# Single substitutions in a minibinder against a clostridial NUDIX hydrolase

The target was a NUDIX hydrolase from Clostridia.

Target sequence: MEYIDLYGADRQPLGQTILRGQPLPPDTYRLVVHVCLFNTQGEMLIQQRHTHKSIFPDLWDLSAGGQVSHGETSSVAAMRETAEELGLHLPIADMRPKLTIHFEDGFDDIYLLSTDITINDLRLQQEEVHAVRFADENTILQMIQEGRFIPYHEAYIRLLFTMRTKTGSFIR

Starting binder sequence: SPEDRGGLSPEEFDAAMNRIFELYLQIDEGKASANPDKAAIEALYAQIEALWEMMNLRQKEQAYRRFL

Predicted complex (target, then binder):
Amino acid sequence: MEYIDLYGADRQPLGQTILRGQPLPPDTYRLVVHVCLFNTQGEMLIQQRHTHKSIFPDLWDLSAGGQVSHGETSSVAAMRETAEELGLHLPIADMRPKLTIHFEDGFDDIYLLSTDITINDLRLQQEEVHAVRFADENTILQMIQEGRFIPYHEAYIRLLFTMRTKTGSFIR
Amino acid sequence: SPEDRGGLSPEEFDAAMNRIFELYLQIDEGKASANPDKAAIEALYAQIEALWEMMNLRQKEQAYRRFL
């Protein structure tokens, strides 16, 4: 079992740690990360959660994700999770997340990266990842409607695809 | 909203999340043993799935991120 760092609502480290999965003390927050990898055709690499993931088993999800471990930065964790789950060694550690989603007890940092990869470049961690494929936006939205993908809101999926090529929020 | 309907009470949800954490610890211990009992580990996974299935969508999102 791994330890994680606790953060305040202002995202400053508190100097406290807990075991991953333990309930957090009041007014404390954790960091998690997600990575969305896009090919040069603008499709996202999506992964199918293994049957033994127990929580949303067999559903499709974004490219990679996980907890930020004690002593890691968010971008280092994103790089580590991509390497562990997909066997891809990408230069994520120096990036900023494109988005941060606040959830009940934490911050979910979202990294978007476009890269020239194919399925043959991957080495899947078979205990966590059942399968992978590339999918465009409409395919993912259809999968959500069919109950085959983590039930992200449609607007969130559309934002991920829109922001894959943008810095800032203006039309350009 | 549909994602807030049904599911577990706040107290039941806290207990379920603590139980899921304990079940994952037992799975880790079982996998680390010199002679892992696959059927026993499978039964532990099934208990987690049963607890997760009792959750509403908002609770499932919290569990997803908690154990991500």
């Amino acid at each position: 079992m791994e330890y994680i760092d606790l953060y305040g609502a202002d995202r400053q480290p508190l100097g406290q740690t807990i075991l991953r999965g333990q309930p957090l003390p009041p007014d404390t927050y954790r960091l998690v990360v997600h990575v969305c990898l896009f090919n040069t055709q603008g499709e996202m690499l999506i992964q199918q959660r293994h049957t033994h993931k127990s929580i949303f088993p067999d559903l499709w999800d974004l490219s990679a994700g996980g907890q930020v471990s004690h002593g890691e930065t968010s971008s280092v964790a994103a790089m580590r999770e991509t390497a562990e789950e997909l066997g891809l060694h990408l230069p994520i550690a120096d990036m900023r997340p494109k988005l941060t989603i606040h959830f009940e007890d934490g911050f979910d940092d979202i990294y978007l990266l476009s890269t020239d990869i194919t399925i043959n470049d991957l080495r899947l961690q078979q205990e966590e990842v059942h399968a992978v494929r590339f999918a465009d936006e409409n395919t993912i939205l259809q999968m959500i409607q069919e109950g085959r993908f983590i039930p992200y809101h449609e607007a969130y999926i559309r934002l991920l695809f829109t922001m894959r090529t943008k810095t800032g929020s203006f039309i350009r | 909203s549909p994602e807030d309907r049904g599911g577990l009470s706040p107290e039941e949800f806290d207990a379920a999340m603590n139980r899921i954490f304990e079940l994952y610890l037992q799975i880790d211990e079982g996998k680390a043993s010199a002679n892992p009992d696959k059927a026993a580990i499978e039964a532990l996974y099934a208990q987690i799935e049963a607890l997760w299935e009792m959750m509403n969508l908002r609770q499932k999102e919290q569990a997803y991120r908690r154990f991500l």

All structures and binding outcomes described here were computational predictions, not measurements.

(1) The first mutant carried E49→T in helix 2 of the binder, where the glutamate had rested against target S54. Predicted binding was essentially unchanged, and the starting design remained the incumbent. The shorter threonine only grazed S54, suggesting that neither this contact nor the negative charge contributed much.

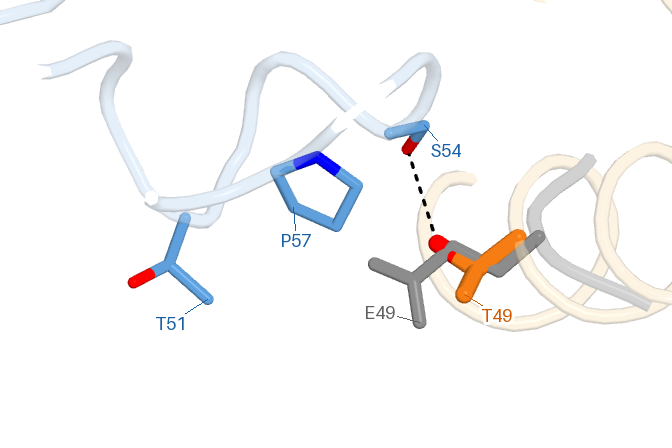
E49→T beside target T51, S54 and P57, with the old side chain in gray, the new one in orange and target residues in blue. These views use one predicted model apiece and draw its polar contacts as dashes; the description keeps to bonds found in a majority of the models.

(2) In binder helix 1, L25→M replaced a leucine that lay against target M1. The substitution had no clear effect on predicted binding and was not kept. Methionine, also hydrophobic but more flexible, made only marginal contact with M1, so close packing there appeared dispensable.

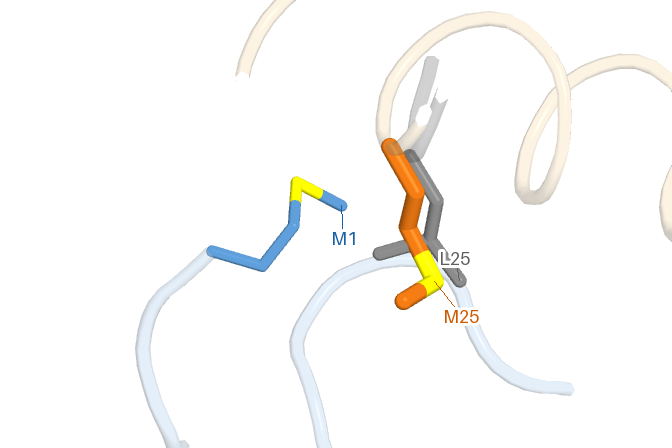
L25→M, shown with target M1.

(3) Y24→Q, also in helix 1, removed a tyrosine that hydrogen-bonded to the backbone of target K53. Binding was predicted to stay about the same, and the incumbent was retained. The glutamine bonded to target S54 instead, while binder F21 lost contact with target M1. One polar contact may have compensated for the other.

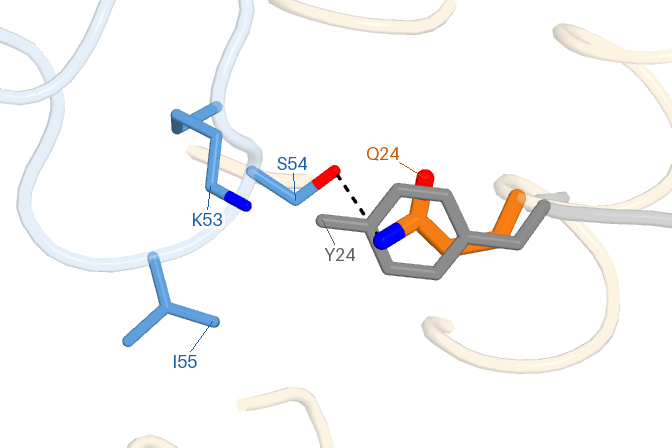
Y24→Q near target K53, S54 and I55.

(4) W52→F altered a helix 2 tryptophan that packed against the target loop residues I55, F56 and P57. This mutant was predicted to improve binding and became the incumbent. The phenylalanine retained I55 and F56 but gave up P57. Elsewhere, binder R65 gained packing against target D108, and binder R66 against target R30. The smaller ring may have covered the hydrophobic patch adequately while letting helix 3 settle closer to the target.

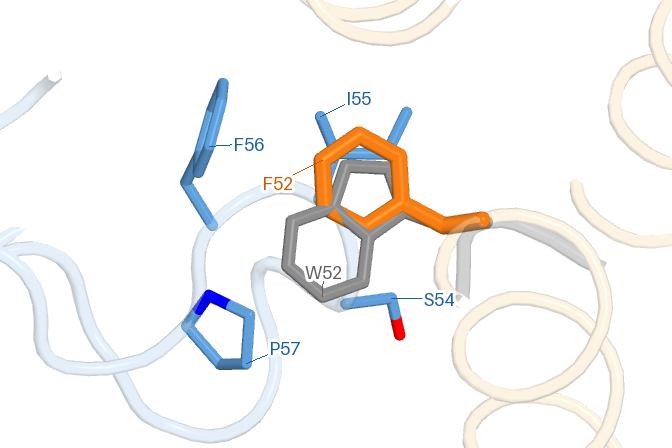
W52→F alongside target S54, I55, F56 and P57.

(5) L68→V shortened the binder's C-terminal residue, which contacted target V32, H34 and G66 and formed a backbone hydrogen bond to target R20. The change was predicted to impair binding, so leucine stayed. Valine preserved the hydrogen bond and the V32 and G66 contacts but did not reach H34. Being shorter and branched nearer the backbone, it probably filled this site less completely.

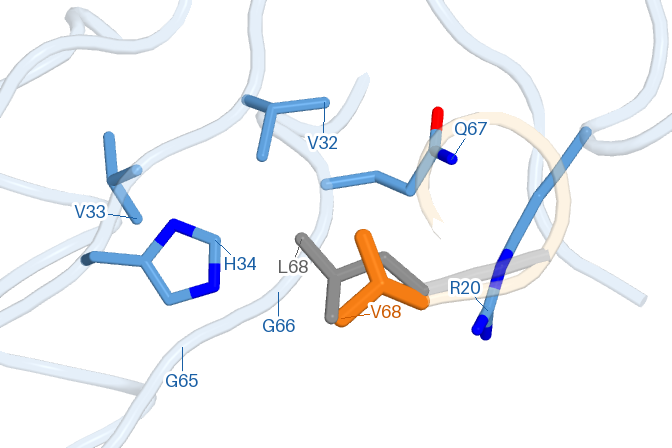
L68→V among target residues including R20, V32, H34 and G66.

(6) E49→K reversed the charge of a helix 2 residue that, in the incumbent, only brushed target S54 and P57. The outcome was neutral for predicted binding, and the substitution was set aside. Lysine packed against both residues, but the packing of binder R65 and R66 against target D108 and R30 disappeared. The gains and losses may have offset each other.

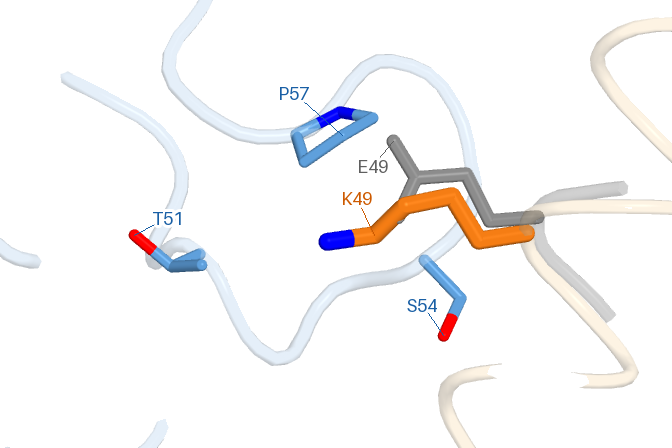
E49→K with target T51, S54 and P57.

(7) E49→A trimmed the same glutamate, with its light contacts to target S54 and P57, to a methyl group. Predicted binding hardly moved, leaving the incumbent in place. Alanine sat against S54, while binder R66 and F67 lost their packing against target R30 and I55, respectively. Position 49 seemed to need neither length nor charge.

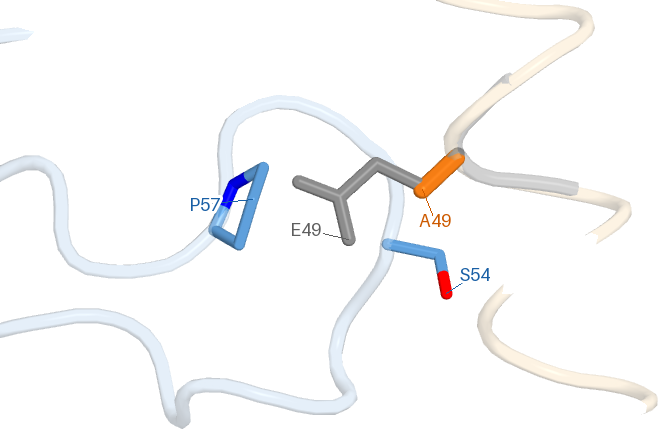
E49→A next to target S54 and P57.

(8) In helix 3, R65→Y replaced an arginine that packed against target F103 and D108, formed a salt bridge with D108 and made a backbone hydrogen bond to target Q67. Binding was predicted to improve, and this mutant, which also carried F52, became the incumbent. Tyrosine kept the packing and the backbone bond, exchanged the salt bridge for a hydrogen bond to D108, and added contact with target V32. Its ring and hydroxyl plausibly suited a site that combined hydrophobic residues with a carboxylate. Neighboring contacts also shifted: binder Q62 gained a hydrogen bond to target E104, and binder A63 met target I55. Meanwhile, binder F67 left I55, and binder R66 lost both its packing against target R30 and its salt bridge with target D105.

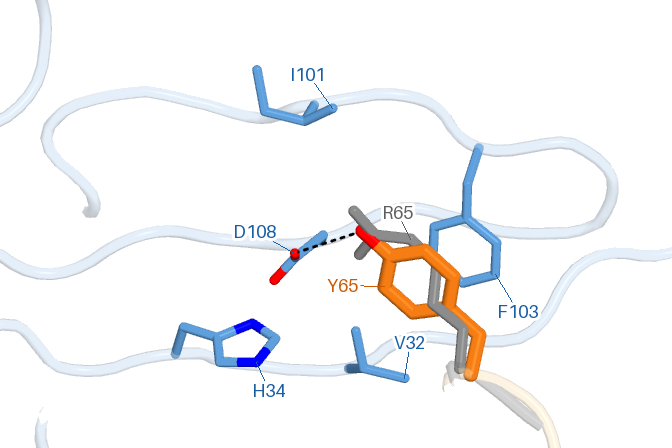
R65→Y amid target V32, H34, I101, F103 and D108.

(9) I48→F placed an aromatic ring in helix 2, where isoleucine had leaned on target S54. The substitution was predicted to impair binding and was discarded. Phenylalanine touched both S54 and target I55, but the hydrogen bonds from binder Y24 to target K53 and from the binder Y45 backbone to S54 were lost. Binder E49 also stopped packing against target P57. The bulkier side chain may have displaced the binder along this target loop.

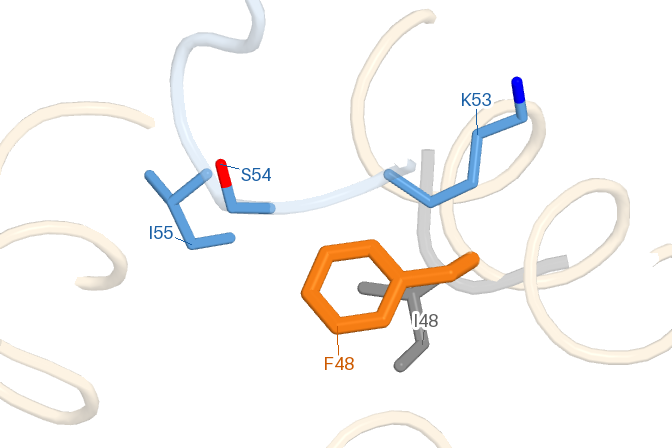
I48→F beside target K53, S54 and I55.

(10) E49→K was tested again, now in the incumbent containing Y65, where the glutamate lay against target P57. No appreciable change in binding was predicted, and glutamate was kept. Lysine contacted target T51, S54 and P57 and hydrogen-bonded to the T51 backbone, while binder Y24 lost its bond to target K53. Extra contacts at this position apparently brought little net benefit.

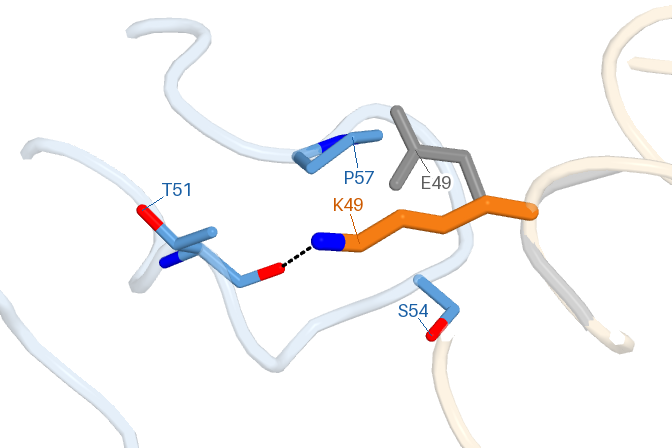
E49→K in the Y65 background, with target T51, S54 and P57.

(11) K60→E reversed the charge of a helix 3 lysine that packed against target F56. This mutant was predicted to impair binding severely and was rejected. The binder could no longer be placed reliably on the target, so no new contacts could be assigned. Lysine can offer an aromatic ring both a long aliphatic chain and a cation–π interaction, and the shorter, negative glutamate may have failed on either count.

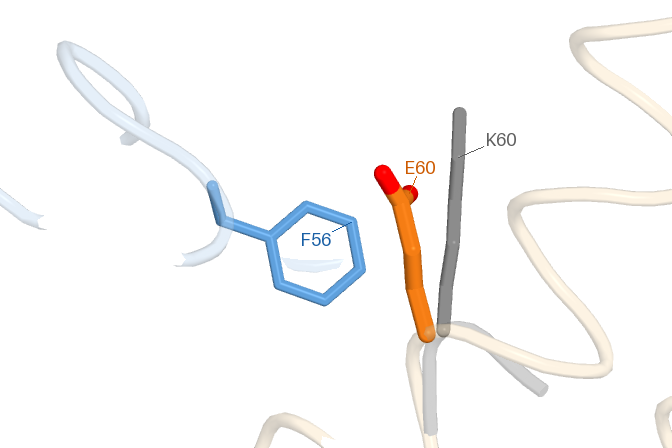
K60→E, shown with target F56.

(12) D14→K reversed a charge in helix 1, at an aspartate with no consistent target contact. Predicted binding remained comparable to that of the incumbent, which was retained. Lysine likewise found no stable partner, probably because the position lay outside the interface.

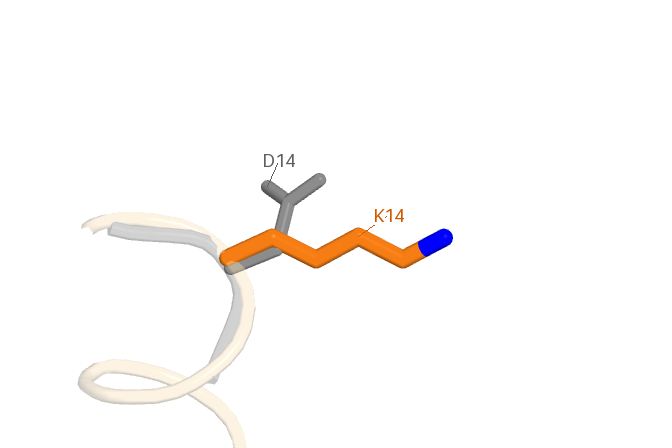
D14→K, with no target residue near enough to be shown.

(13) Y45→K replaced a helix 2 tyrosine that rested on target H52 and formed a backbone hydrogen bond to target S54. The mutant was predicted neither to improve nor to impair binding appreciably and was not carried forward. Lysine kept the backbone bond, but both it and binder E42 lacked packing against H52. Binder Y24 lost its bond to target K53, and binder E49 its contact with target P57. In helix 3, R66 regained its salt bridge with target D105 and F67 its contact with target I55, which may have balanced these losses.

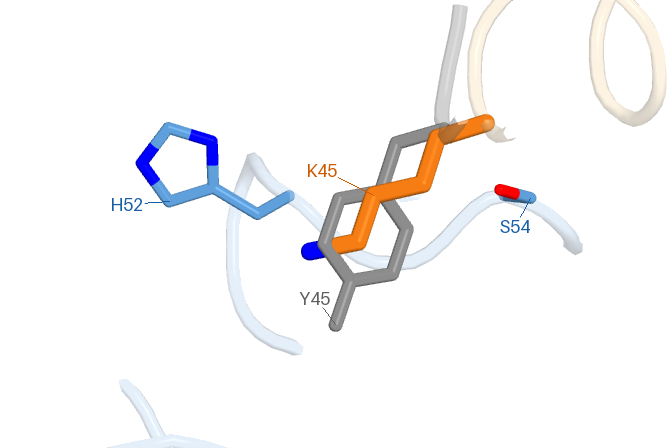
Y45→K near target H52 and S54.

(14) R66→F changed a helix 3 arginine that packed against target G21 and Q22, made a backbone hydrogen bond to target Q67 and sat near the like charge of target R30. Binding was predicted to be impaired, and the incumbent stood. Phenylalanine removed the possible repulsion but kept only the G21 contact. Binder F67 lost its backbone bond to target R20, and binder F21 and L25 lost their packing against target L19 and M1, respectively. A new backbone bond from binder Y65 to R30 and contact between F67 and target I55 evidently did not compensate. The rigid ring may have shifted the binder's C-terminal backbone away from its hydrogen-bonding partners.

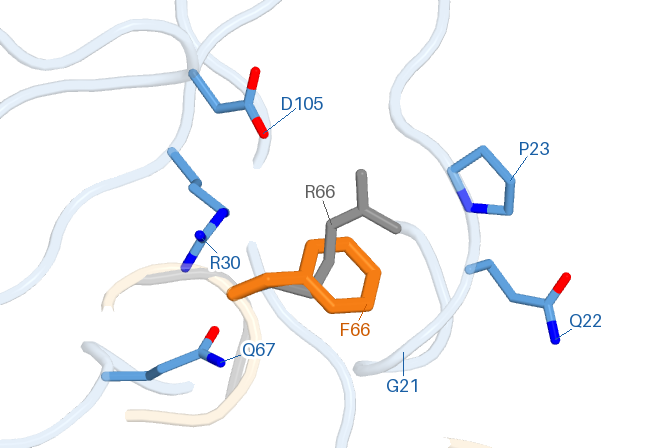
R66→F among target G21, Q22, P23, R30, Q67 and D105.

(15) R5→E reversed a charge in the binder's N-terminal loop, where arginine had no persistent contact with the target. The substitution left predicted binding much as it was and was not adopted. Glutamate did not engage the target either, which likely explained the tolerance.

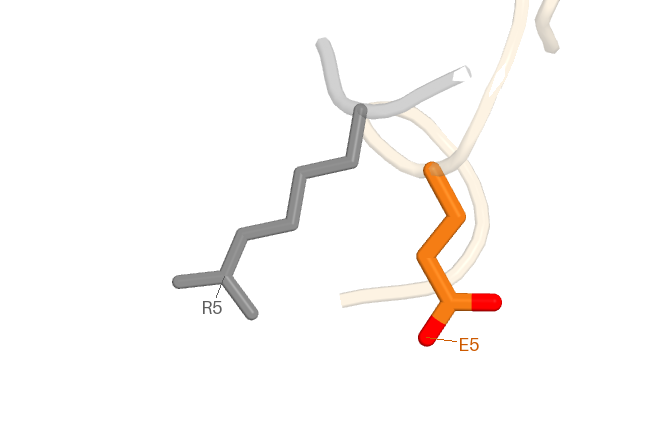
R5→E, with no target residue within drawing range.

(16) L25→Q put a polar amide in place of the helix 1 leucine that contacted target M1. Binding was predicted to be similar, so leucine remained. Glutamine only skimmed M1, as methionine had, supporting the inference that this hydrophobic contact was peripheral.

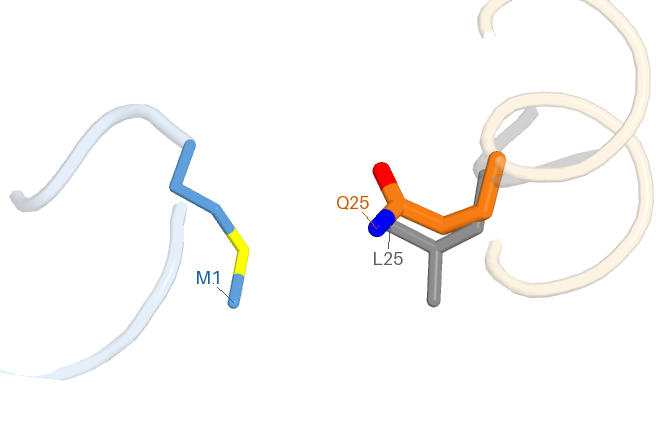
L25→Q next to target M1.

(17) N18→E introduced a negative charge in helix 1, where asparagine made glancing contact with target P23. Predicted binding showed no real difference, and the incumbent was kept. Glutamate formed no lasting target contact, suggesting that the original one had mattered little.

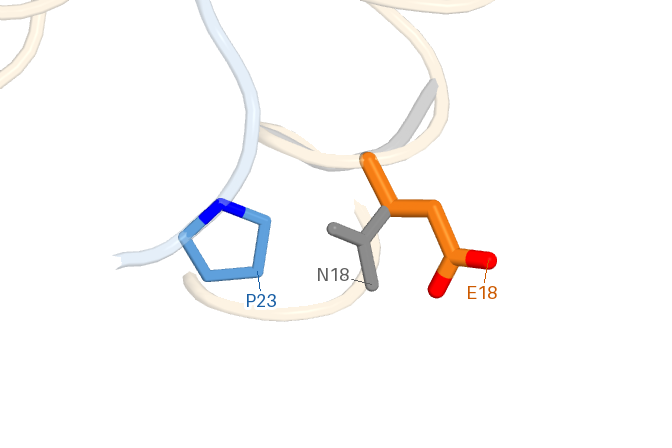
N18→E, shown with target P23.

The best design overall was mutant 8, which combined W52→F and R65→Y. Together, these substitutions were predicted to improve binding greatly over the starting design, and the interface was modelled with confidence.

Final binder sequence: SPEDRGGLSPEEFDAAMNRIFELYLQIDEGKASANPDKAAIEALYAQIEALFEMMNLRQKEQAYYRFL

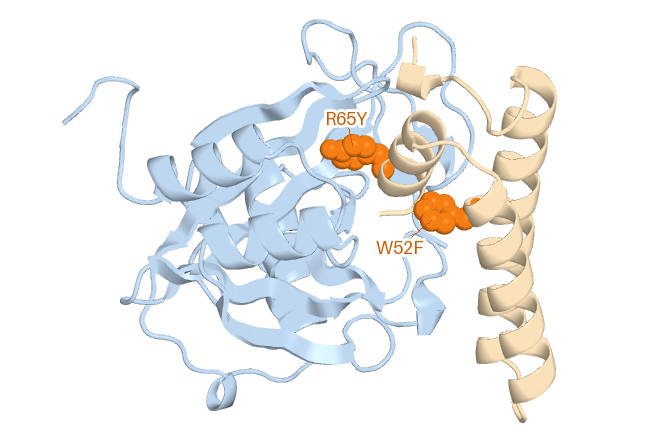
The final complex, with the target in pale blue, the binder in pale orange and the side chains from W52→F and R65→Y as orange spheres.

Against this target, the predictions favored a binder anchored by helix 3 and the C-terminus. Tyrosine was preferred over arginine at position 65, where it packed against target V32 and F103 and hydrogen-bonded to target D108. Lysine was strongly preferred over glutamate at 60, beside target F56. Arginine was favored over phenylalanine at 66 and leucine over valine at 68, within a stretch whose backbone bonded to target Q67 and R20. Binder Y64 hydrogen-bonded to target H34, D61 and Y152 and appeared central, although it was never varied.

In helix 2, the predictions favored moderately sized hydrophobic side chains against the target loop from S54 to P57: phenylalanine rather than tryptophan at 52, and isoleucine rather than phenylalanine at 48. Binder positions 5, 14, 18, 24, 25, 45 and 49 tolerated the substitutions tried without benefiting from them. On this computed evidence, the changes to avoid were an aromatic ring at 48 or 66, a shorter side chain at 68 and, above all, glutamate at 60.